# Exploring a nanobody's interface with a DUF1330 protein

The target is a bacterial DUF1330 domain-containing protein. Its binding site is mostly helical, with a hydrophobic patch bordered by glutamates.

Target sequence: MAVFIVSRVDIAEPERMVEYMRAAPATVEAFGGRYVVRTGNIEVIEGTATCDRMVVLEFPTREQALAWYHSELYRPLRDLRWQVAKASILLLDASAVPAS

Starting nanobody (VHH), 126 residues: EVQLVESGGGLVQPGGSLRLSCAASGRTSGIRLMAWYRQAPGKGRELVAGIDTRGSTNYADSVKGRFTISRDNAKNTLYLQMNSLRPEDTAVYYCAAVTLRRDDYDPSLWVAYIYWGQGTLVTVSS

This is the structural model for those sequences.
Amino acid sequence: MAVFIVSRVDIAEPERMVEYMRAAPATVEAFGGRYVVRTGNIEVIEGTATCDRMVVLEFPTREQALAWYHSELYRPLRDLRWQVAKASILLLDASAVPAS
Amino acid sequence: EVQLVESGGGLVQPGGSLRLSCAASGRTSGIRLMAWYRQAPGKGRELVAGIDTRGSTNYADSVKGRFTISRDNAKNTLYLQMNSLRPEDTAVYYCAAVTLRRDDYDPSLWVAYIYWGQGTLVTVSS
């Protein structure tokens, strides 16, 4: 059952954030994840909330998503992201619609 | 810079066992995680199991309880013990090594790569 990591990112240091963005995909793939959405082209349809970038990752399981996030592999890049950006990150369980 | 050589694939009956090996050589000091992936005909490559430098493991749901990943750090060798094999396990199995290190020319930069072996075929047929 797939899960999604949804990140809203506001970038404070763009040049260093590029370093993060180039290196992070290998760590996601290492835990079976993939990028579903990766964009800075964001249009507000309703409300006032926005951000510089949105990322949606898909992982096969919750356990693999959390293993990635907390891994020693990802940790140096997570530390970099904390220094150069502010992120709001949610894990979504994409459970199937109940059959009735 | 990292070379990976898999071995141990072959033809096996359902319910059988195989043990895959992967020898790593080259610039192995930057390896943070090693993993097995597989690709069945007509499908995308999927993660089977991974193990980090501290021995923490993760498995795809489809193989939990049947497959065991391990590594011998002294030999830079990765193993996959595959038990209770099913026809659905038929695939080319790839060893992977994931590196994360500082760039040689600009140490302020992180560089990450996944290195792949050539693959070893596992066929499970009745």

All structures and outcomes here come from prediction rather than measurement. Residues are numbered sequentially along each chain, without an antibody numbering scheme.

In the starting model, the nanobody's three binding loops, CDR1, CDR2 and CDR3, gather around target Ala30, Phe31, Leu73, Pro76 and Leu77, with help from the framework. Each mutant is built on, and compared with, the best design so far, called the baseline.

## L100G and A112L

In the binder's CDR3, Leu100 rests on target Pro76 and Leu77, while Ala112 sits against target Ala23. The L100G/A112L mutant is predicted to be a far worse binder than the baseline. No reliable pose emerges, so contacts cannot explain the result. Glycine may leave a hollow and loosen the loop, while leucine may crowd alanine's small space.

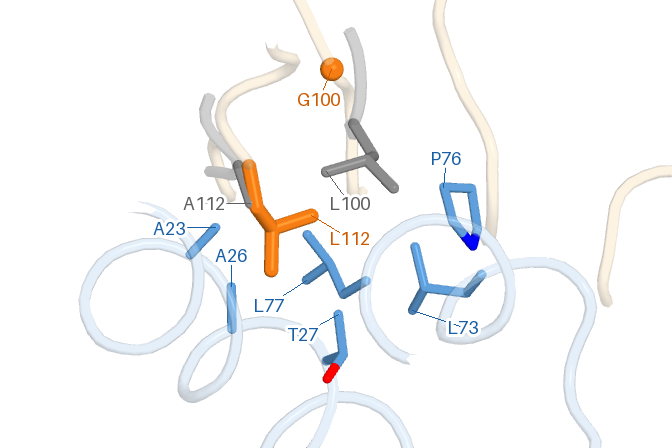
L100G and A112L are overlaid on the baseline pose near target Ala23, Pro76 and Leu77, with old side chains gray, new ones orange and target residues blue. These views use one predicted model apiece and draw its polar contacts as dashes; the text goes by what most predictions agree on, which may be fewer bonds.

## L100G and I114V

The same glycine change now accompanies a shortening of CDR3 Ile114, which lies against target Ala26 and Glu29. Together they sharply lower predicted affinity. The model cannot place this mutant with confidence. Both changes remove nonpolar surface, so poorer packing is a reasonable guess.

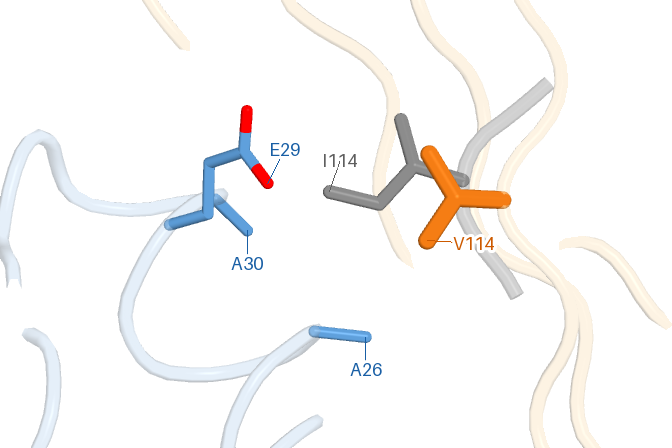
I114V is overlaid on the baseline pose beside target Ala26, Glu29 and Ala30.

## L100W and Y113T

Binder Leu100, over target Pro76 and Leu77, grows to tryptophan, and CDR3 Tyr113, which only grazes target Ala26, becomes threonine. The pair is predicted to reduce affinity greatly. The bound arrangement is uncertain, but the indole may be too large, or the tyrosine may have been supporting the loop.

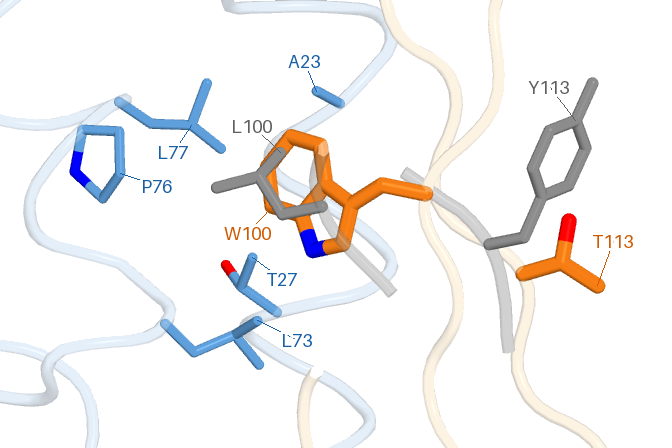
L100W and Y113T appear with target Ala23, Leu73, Pro76 and Leu77.

## L100F and L109F

Two CDR3 leucines become phenylalanine: Leu100, on target Pro76 and Leu77, and Leu109, on target Glu19. The modelled interaction loses much of its strength, leaving no dependable contacts to inspect. Phenylalanine is hydrophobic too, but its flat, rigid ring may not fit where leucine does.

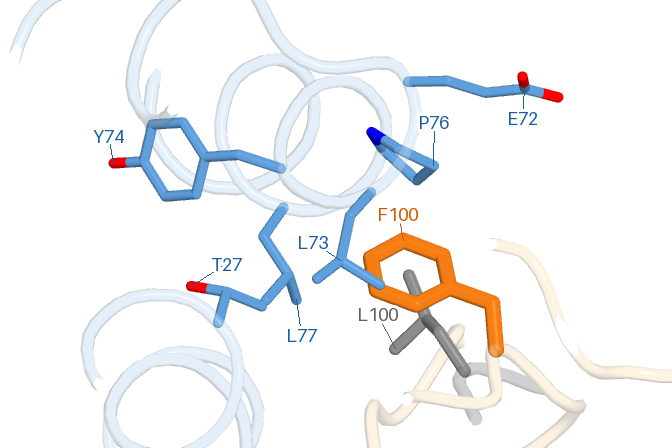
L100F is shown among target Leu73, Pro76 and Leu77.

## R54Y and Y59R

In CDR2, Arg54 leans on target Glu72 and forms a salt bridge with it, whereas Tyr59 only brushes target Gln64. With their identities exchanged, the interface is predicted to bind worse. There is no convincing pose to examine. Tyrosine cannot supply the charge for that bridge, and an arginine at 59 may be too distant to substitute.

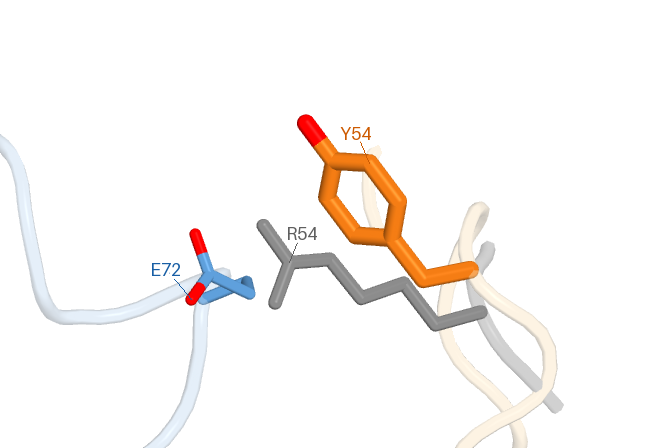
R54Y is shown beside target Glu72.

## L109E and Y113A

Binder Leu109, against target Glu19, becomes glutamate, and binder Tyr113, skimming target Ala26, shrinks to alanine. Grafting these changes onto the baseline loosens its predicted grip. The mutant's placement is unresolved. Repulsion between the two glutamates is plausible, as is a less well supported CDR3.

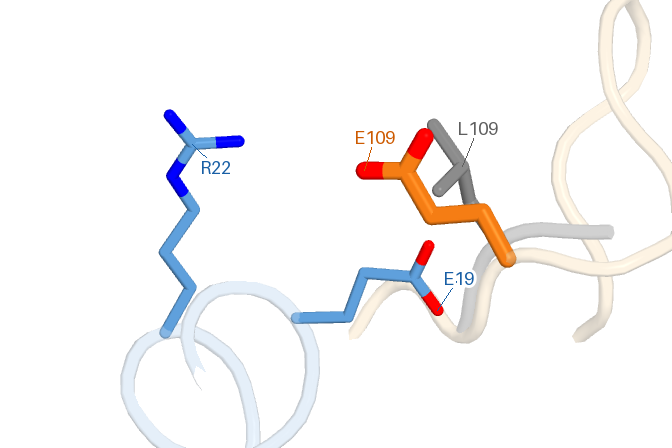
L109E appears with target Glu19 and Arg22.

## L33I and I114L

CDR1 Leu33 touches target Ala30, Phe31 and Leu73, and CDR3 Ile114 touches target Ala26 and Glu29. With each swapped for its isomer, the mutant is predicted to be a far worse binder. No trustworthy pose shows why. Isoleucine branches closer to the backbone than leucine, so shape may matter even when size stays constant.

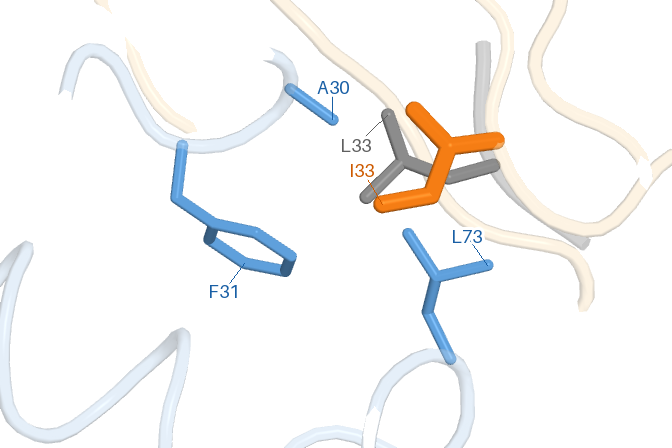
L33I is shown with target Ala30, Phe31 and Leu73.

## R32Y and A112V

CDR1 Arg32, which contacts target Leu73 and lies near the like charge of target Arg75, becomes tyrosine. Binder Ala112, on target Ala23, becomes valine. These changes lower computed affinity steeply, and the complex has no well-defined arrangement. Any relief from charge repulsion is perhaps outweighed by an awkward ring at 32 or extra bulk at 112.

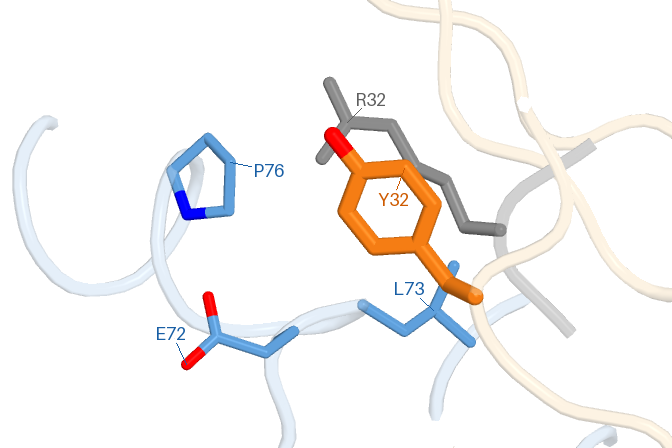
R32Y appears near target Glu72, Leu73 and Pro76.

## L100I and Y113D

Binder Leu100, on target Pro76 and Leu77, becomes isoleucine, while binder Tyr113, scarcely reaching target Ala26, becomes aspartate. The pair is predicted to reduce affinity severely. Without a credible pose, the cause stays open: branching may distort the fit at 100, or the added negative charge may suit this acidic site poorly.

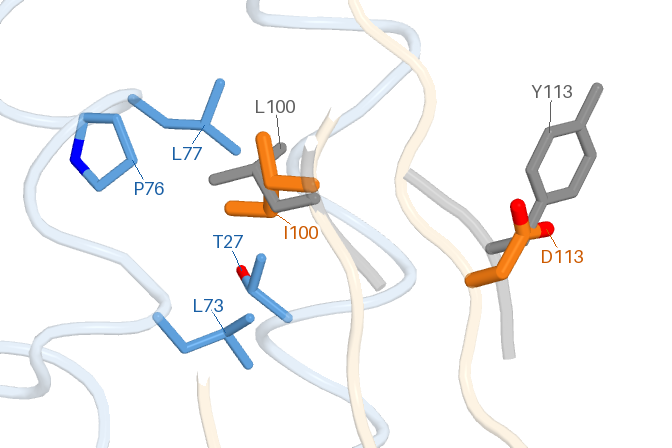
L100I and Y113D are shown with target Thr27, Leu73, Pro76 and Leu77.

## R32K and L33Y

The baseline is still the starting design. Its Arg32 touches target Leu73 near target Arg75, and its Leu33 covers target Ala30, Phe31 and Leu73. With lysine and tyrosine in their places, the modelled interaction gains strength, and both changes carry forward.

Binder Lys32 keeps the Leu73 contact without the close approach to Arg75. Binder Tyr33 retains leucine's packing partners and adds a hydrogen bond to the target Ala30 backbone. Elsewhere, binder Tyr37 gains a hydrogen bond to that backbone and binder Thr53 one to target Glu72, although binder Asp52 now sits near that same acid. Added hydrogen bonding and less repulsion from Arg75 could both contribute.

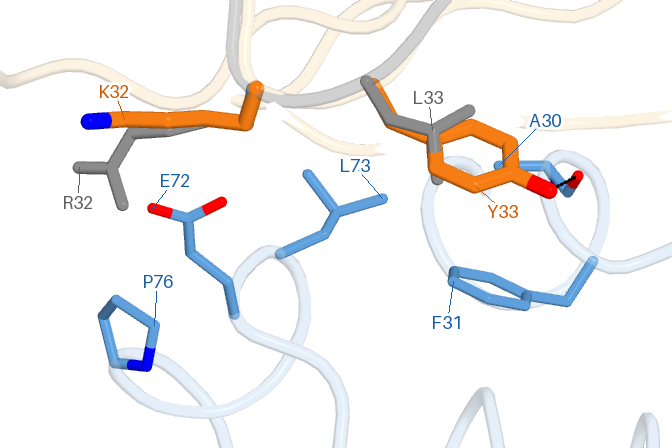
R32K and L33Y appear with target Ala30, Phe31, Glu72 and Leu73.

## D52K and T53H

CDR2 Asp52, close to target Glu72, becomes lysine. Its neighbor Thr53, which packs against and hydrogen-bonds to Glu72, becomes histidine. The interface is predicted to bind far worse, with no clear pose. Reversing a repulsive charge looks attractive, but lysine may not fit, or losing threonine's hydroxyl may cost more than the reversal offers.

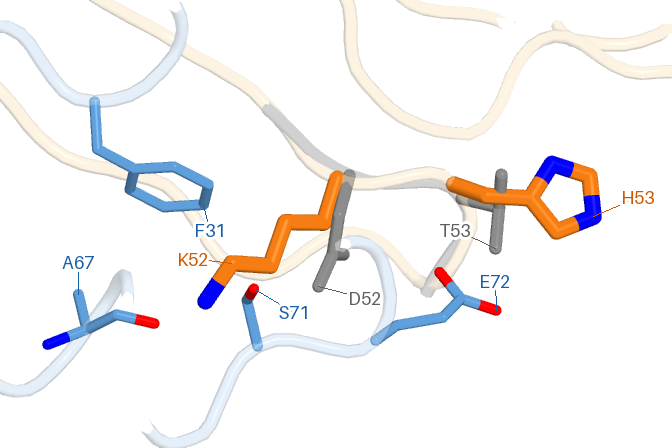
D52K and T53H are overlaid on the baseline pose near target Phe31, Ala67, Ser71 and Glu72.

## L109Q and I114M

Binder Leu109, beside target Glu19, becomes glutamine, and binder Ile114, on target Ala26 and Glu29, becomes methionine. These changes leave the predicted grip about the same and are not kept.

Gln109 hardly reaches Glu19, Met114 retains only Glu29, and binder Val98 loses its contact with target Ala30. Meanwhile, binder Trp110 gains packing and a backbone hydrogen bond with target Glu19. The gains and losses may roughly cancel.

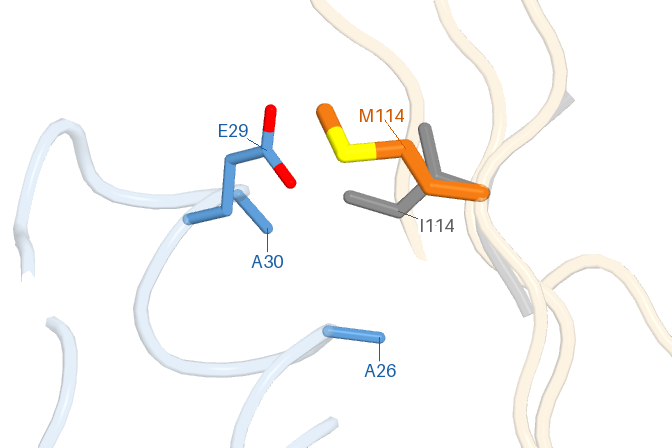
I114M is shown beside target Ala26, Glu29 and Ala30.

## L100R and W110M

In this baseline, CDR3 Leu100 and Trp110 both cover target Pro76 and Leu77, with Leu100 also reaching target Leu73. Replacing them with arginine and methionine is predicted to reduce affinity drastically. The new contacts cannot be read reliably, but placing a charge on a nonpolar patch while removing a broad ring is probably costly.

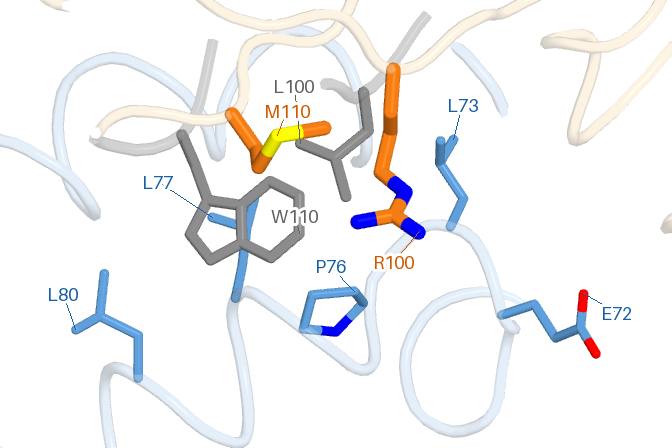
L100R and W110M appear with target Leu73, Pro76, Leu77 and Leu80.

## Y33F and Y113F

Two binder tyrosines lose their hydroxyls: Tyr33, which hydrogen-bonds to the target Ala30 backbone, and Tyr113, in glancing contact with target Ala26. The computed interaction loses strength against the baseline.

Phe33 still meets target Ala30, Phe31 and Leu73 but cannot make the hydrogen bond, and Phe113 remains peripheral. This suggests that a polar group helps at 33, though an effect from 113 cannot be excluded.

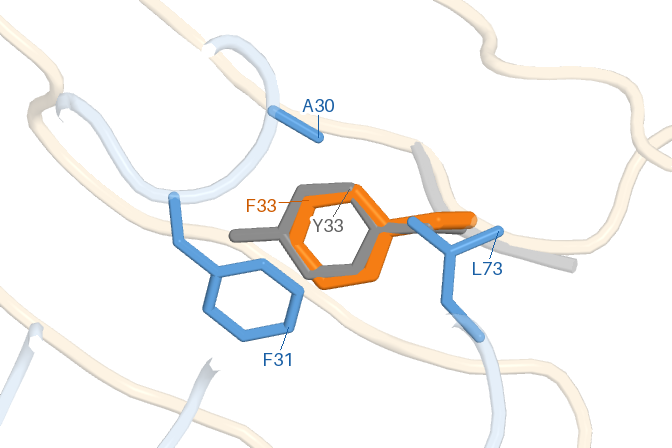
Y33F is shown against target Ala30, Phe31 and Leu73.

## Y33H and N58V

Binder Tyr33, with its packing and its hydrogen bond to target Ala30, becomes histidine. CDR2 Asn58, only lightly touching target Phe31 and Gln64, becomes valine. This mutant is predicted to be a far better binder and becomes the baseline.

Val58 nestles against target Phe31, Gln64 and Ala67. His33 still packs against target Ala30, Phe31 and Leu73 without the hydrogen bond, so that bond appears dispensable here. Binder Trp110 gains a backbone hydrogen bond to target Glu19, while binder Tyr37 loses its bond to Ala30 and binder Val98 its packing there. Fuller nonpolar packing at 58 and a compact polar ring at 33 may both help, but their shares cannot be separated.

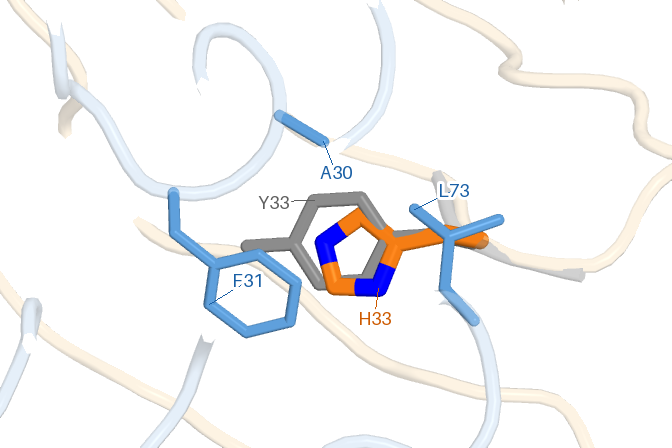
Y33H appears with target Ala30, Phe31 and Leu73.

## K32W and H33V

Binder Lys32, on target Leu73, becomes tryptophan, and binder His33, on target Ala30, Phe31 and Leu73, becomes valine. Relative to the new baseline, this greatly lowers expected affinity. The model finds no secure placement. As with R32Y and L33I, a ring at 32 or branching near the backbone at 33 may fit badly.

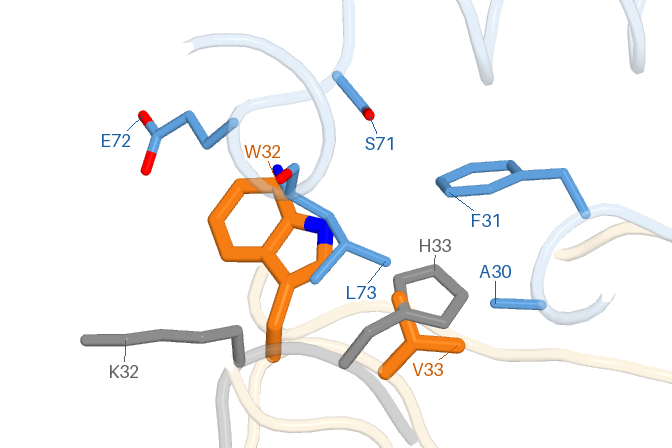
K32W and H33V are shown with target Ala30, Phe31, Glu72 and Leu73.

## V58A and L109W

Binder Val58, against target Phe31, Gln64 and Ala67, is trimmed to alanine, while binder Leu109, on target Glu19, grows to tryptophan. The interface is predicted to bind far worse.

Ala58 makes no persistent target contact, and the salt bridge from binder Arg54 to target Glu72 disappears. Trp109 reaches target Val18 as well as Glu19. That extra contact apparently fails to offset the losses around CDR2, and the large ring could itself be disruptive.

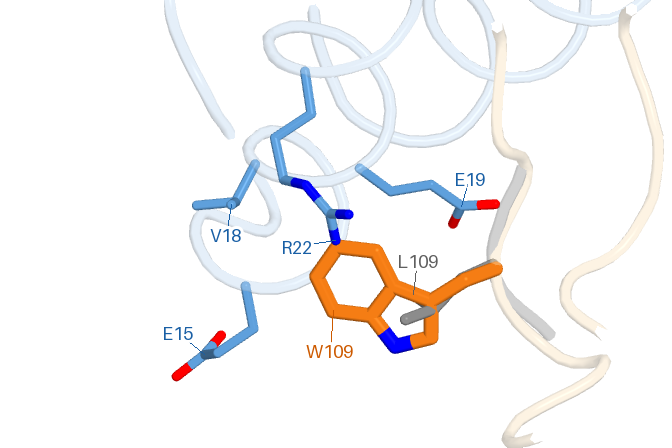
L109W appears among target Glu15, Val18, Glu19 and Arg22.

## A112I and I114M

Binder Ala112, on target Ala23, becomes isoleucine, and binder Ile114, on target Ala26 and Glu29, becomes methionine. Adding these changes loosens the predicted grip, so the baseline stands.

Ile112 touches target Ala23, Ala26 and Leu77, while Met114 keeps only Glu29. Binder Leu100 loses its contact with Leu77, and binder Arg54 its salt bridge to target Glu72. Added bulk at 112 may win local contacts by nudging the rest of the interface out of place, though methionine could share responsibility.

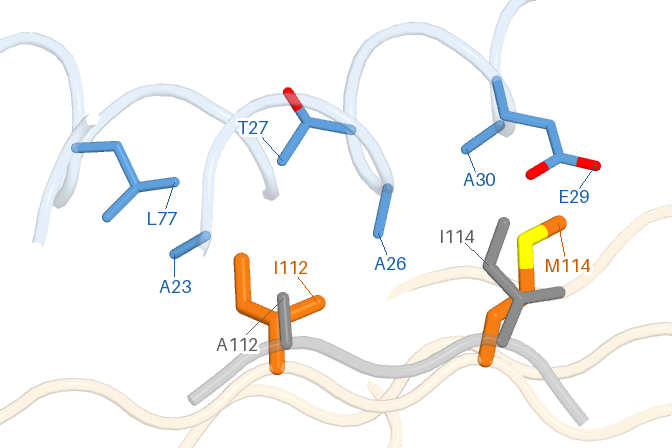
A112I and I114M are shown with target Ala23, Ala26, Glu29 and Leu77.

## The final design: R32K, L33H and N58V

Best design overall: EVQLVESGGGLVQPGGSLRLSCAASGRTSGIKHMAWYRQAPGKGRELVAGIDTRGSTVYADSVKGRFTISRDNAKNTLYLQMNSLRPEDTAVYYCAAVTLRRDDYDPSLWVAYIYWGQGTLVTVSS

This nanobody is predicted to bind far better than the starting design, with moderate confidence in its modelled interface.

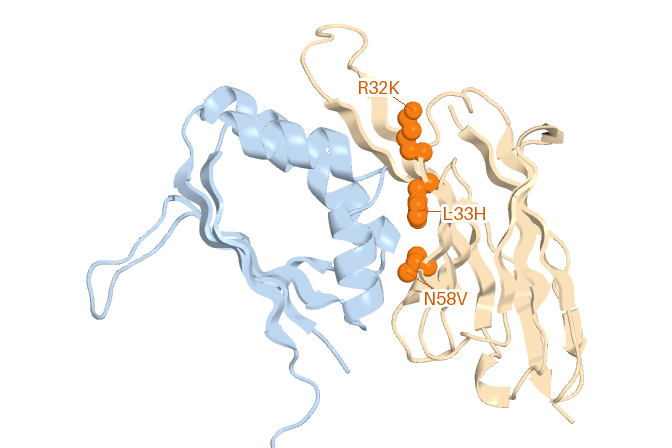
The final complex shows the target in pale blue and the binder in pale orange, with the side chains changed from the start as orange spheres.

## What this target wants from a binder

The predictions favor closely fitted cover for the hydrophobic patch. Around target Phe31, the best combination is a compact polar ring at binder position 33 and valine at 58, alongside framework Leu47. Across target Leu73, Pro76 and Leu77, the binder uses nonpolar Val98, Leu100 and Trp110, with flexible Lys32 also touching Leu73. Small Ala112 suits the approach to target Ala23, and binder Ile114 covers target Ala26 and Glu29.

At the acidic rim, the favored design pairs binder Arg54 with target Glu72 and framework Lys64 with target Glu63, although binder Asp61 also lies near Glu63. Hydrogen bonds link binder Tyr37 to the target Glu29 backbone and the binder Trp110 backbone to target Glu19.

The predictions argue against replacing binder Leu100, enlarging Ala112, or giving up the contacts of Thr53, Arg54 and Val58. They also disfavor aromatic rings at 32, isoleucine or valine at 33, and acidic or aromatic residues at 109. Because every mutant carries two changes, these are inferred preferences, strongest where the same pattern recurs with different partners.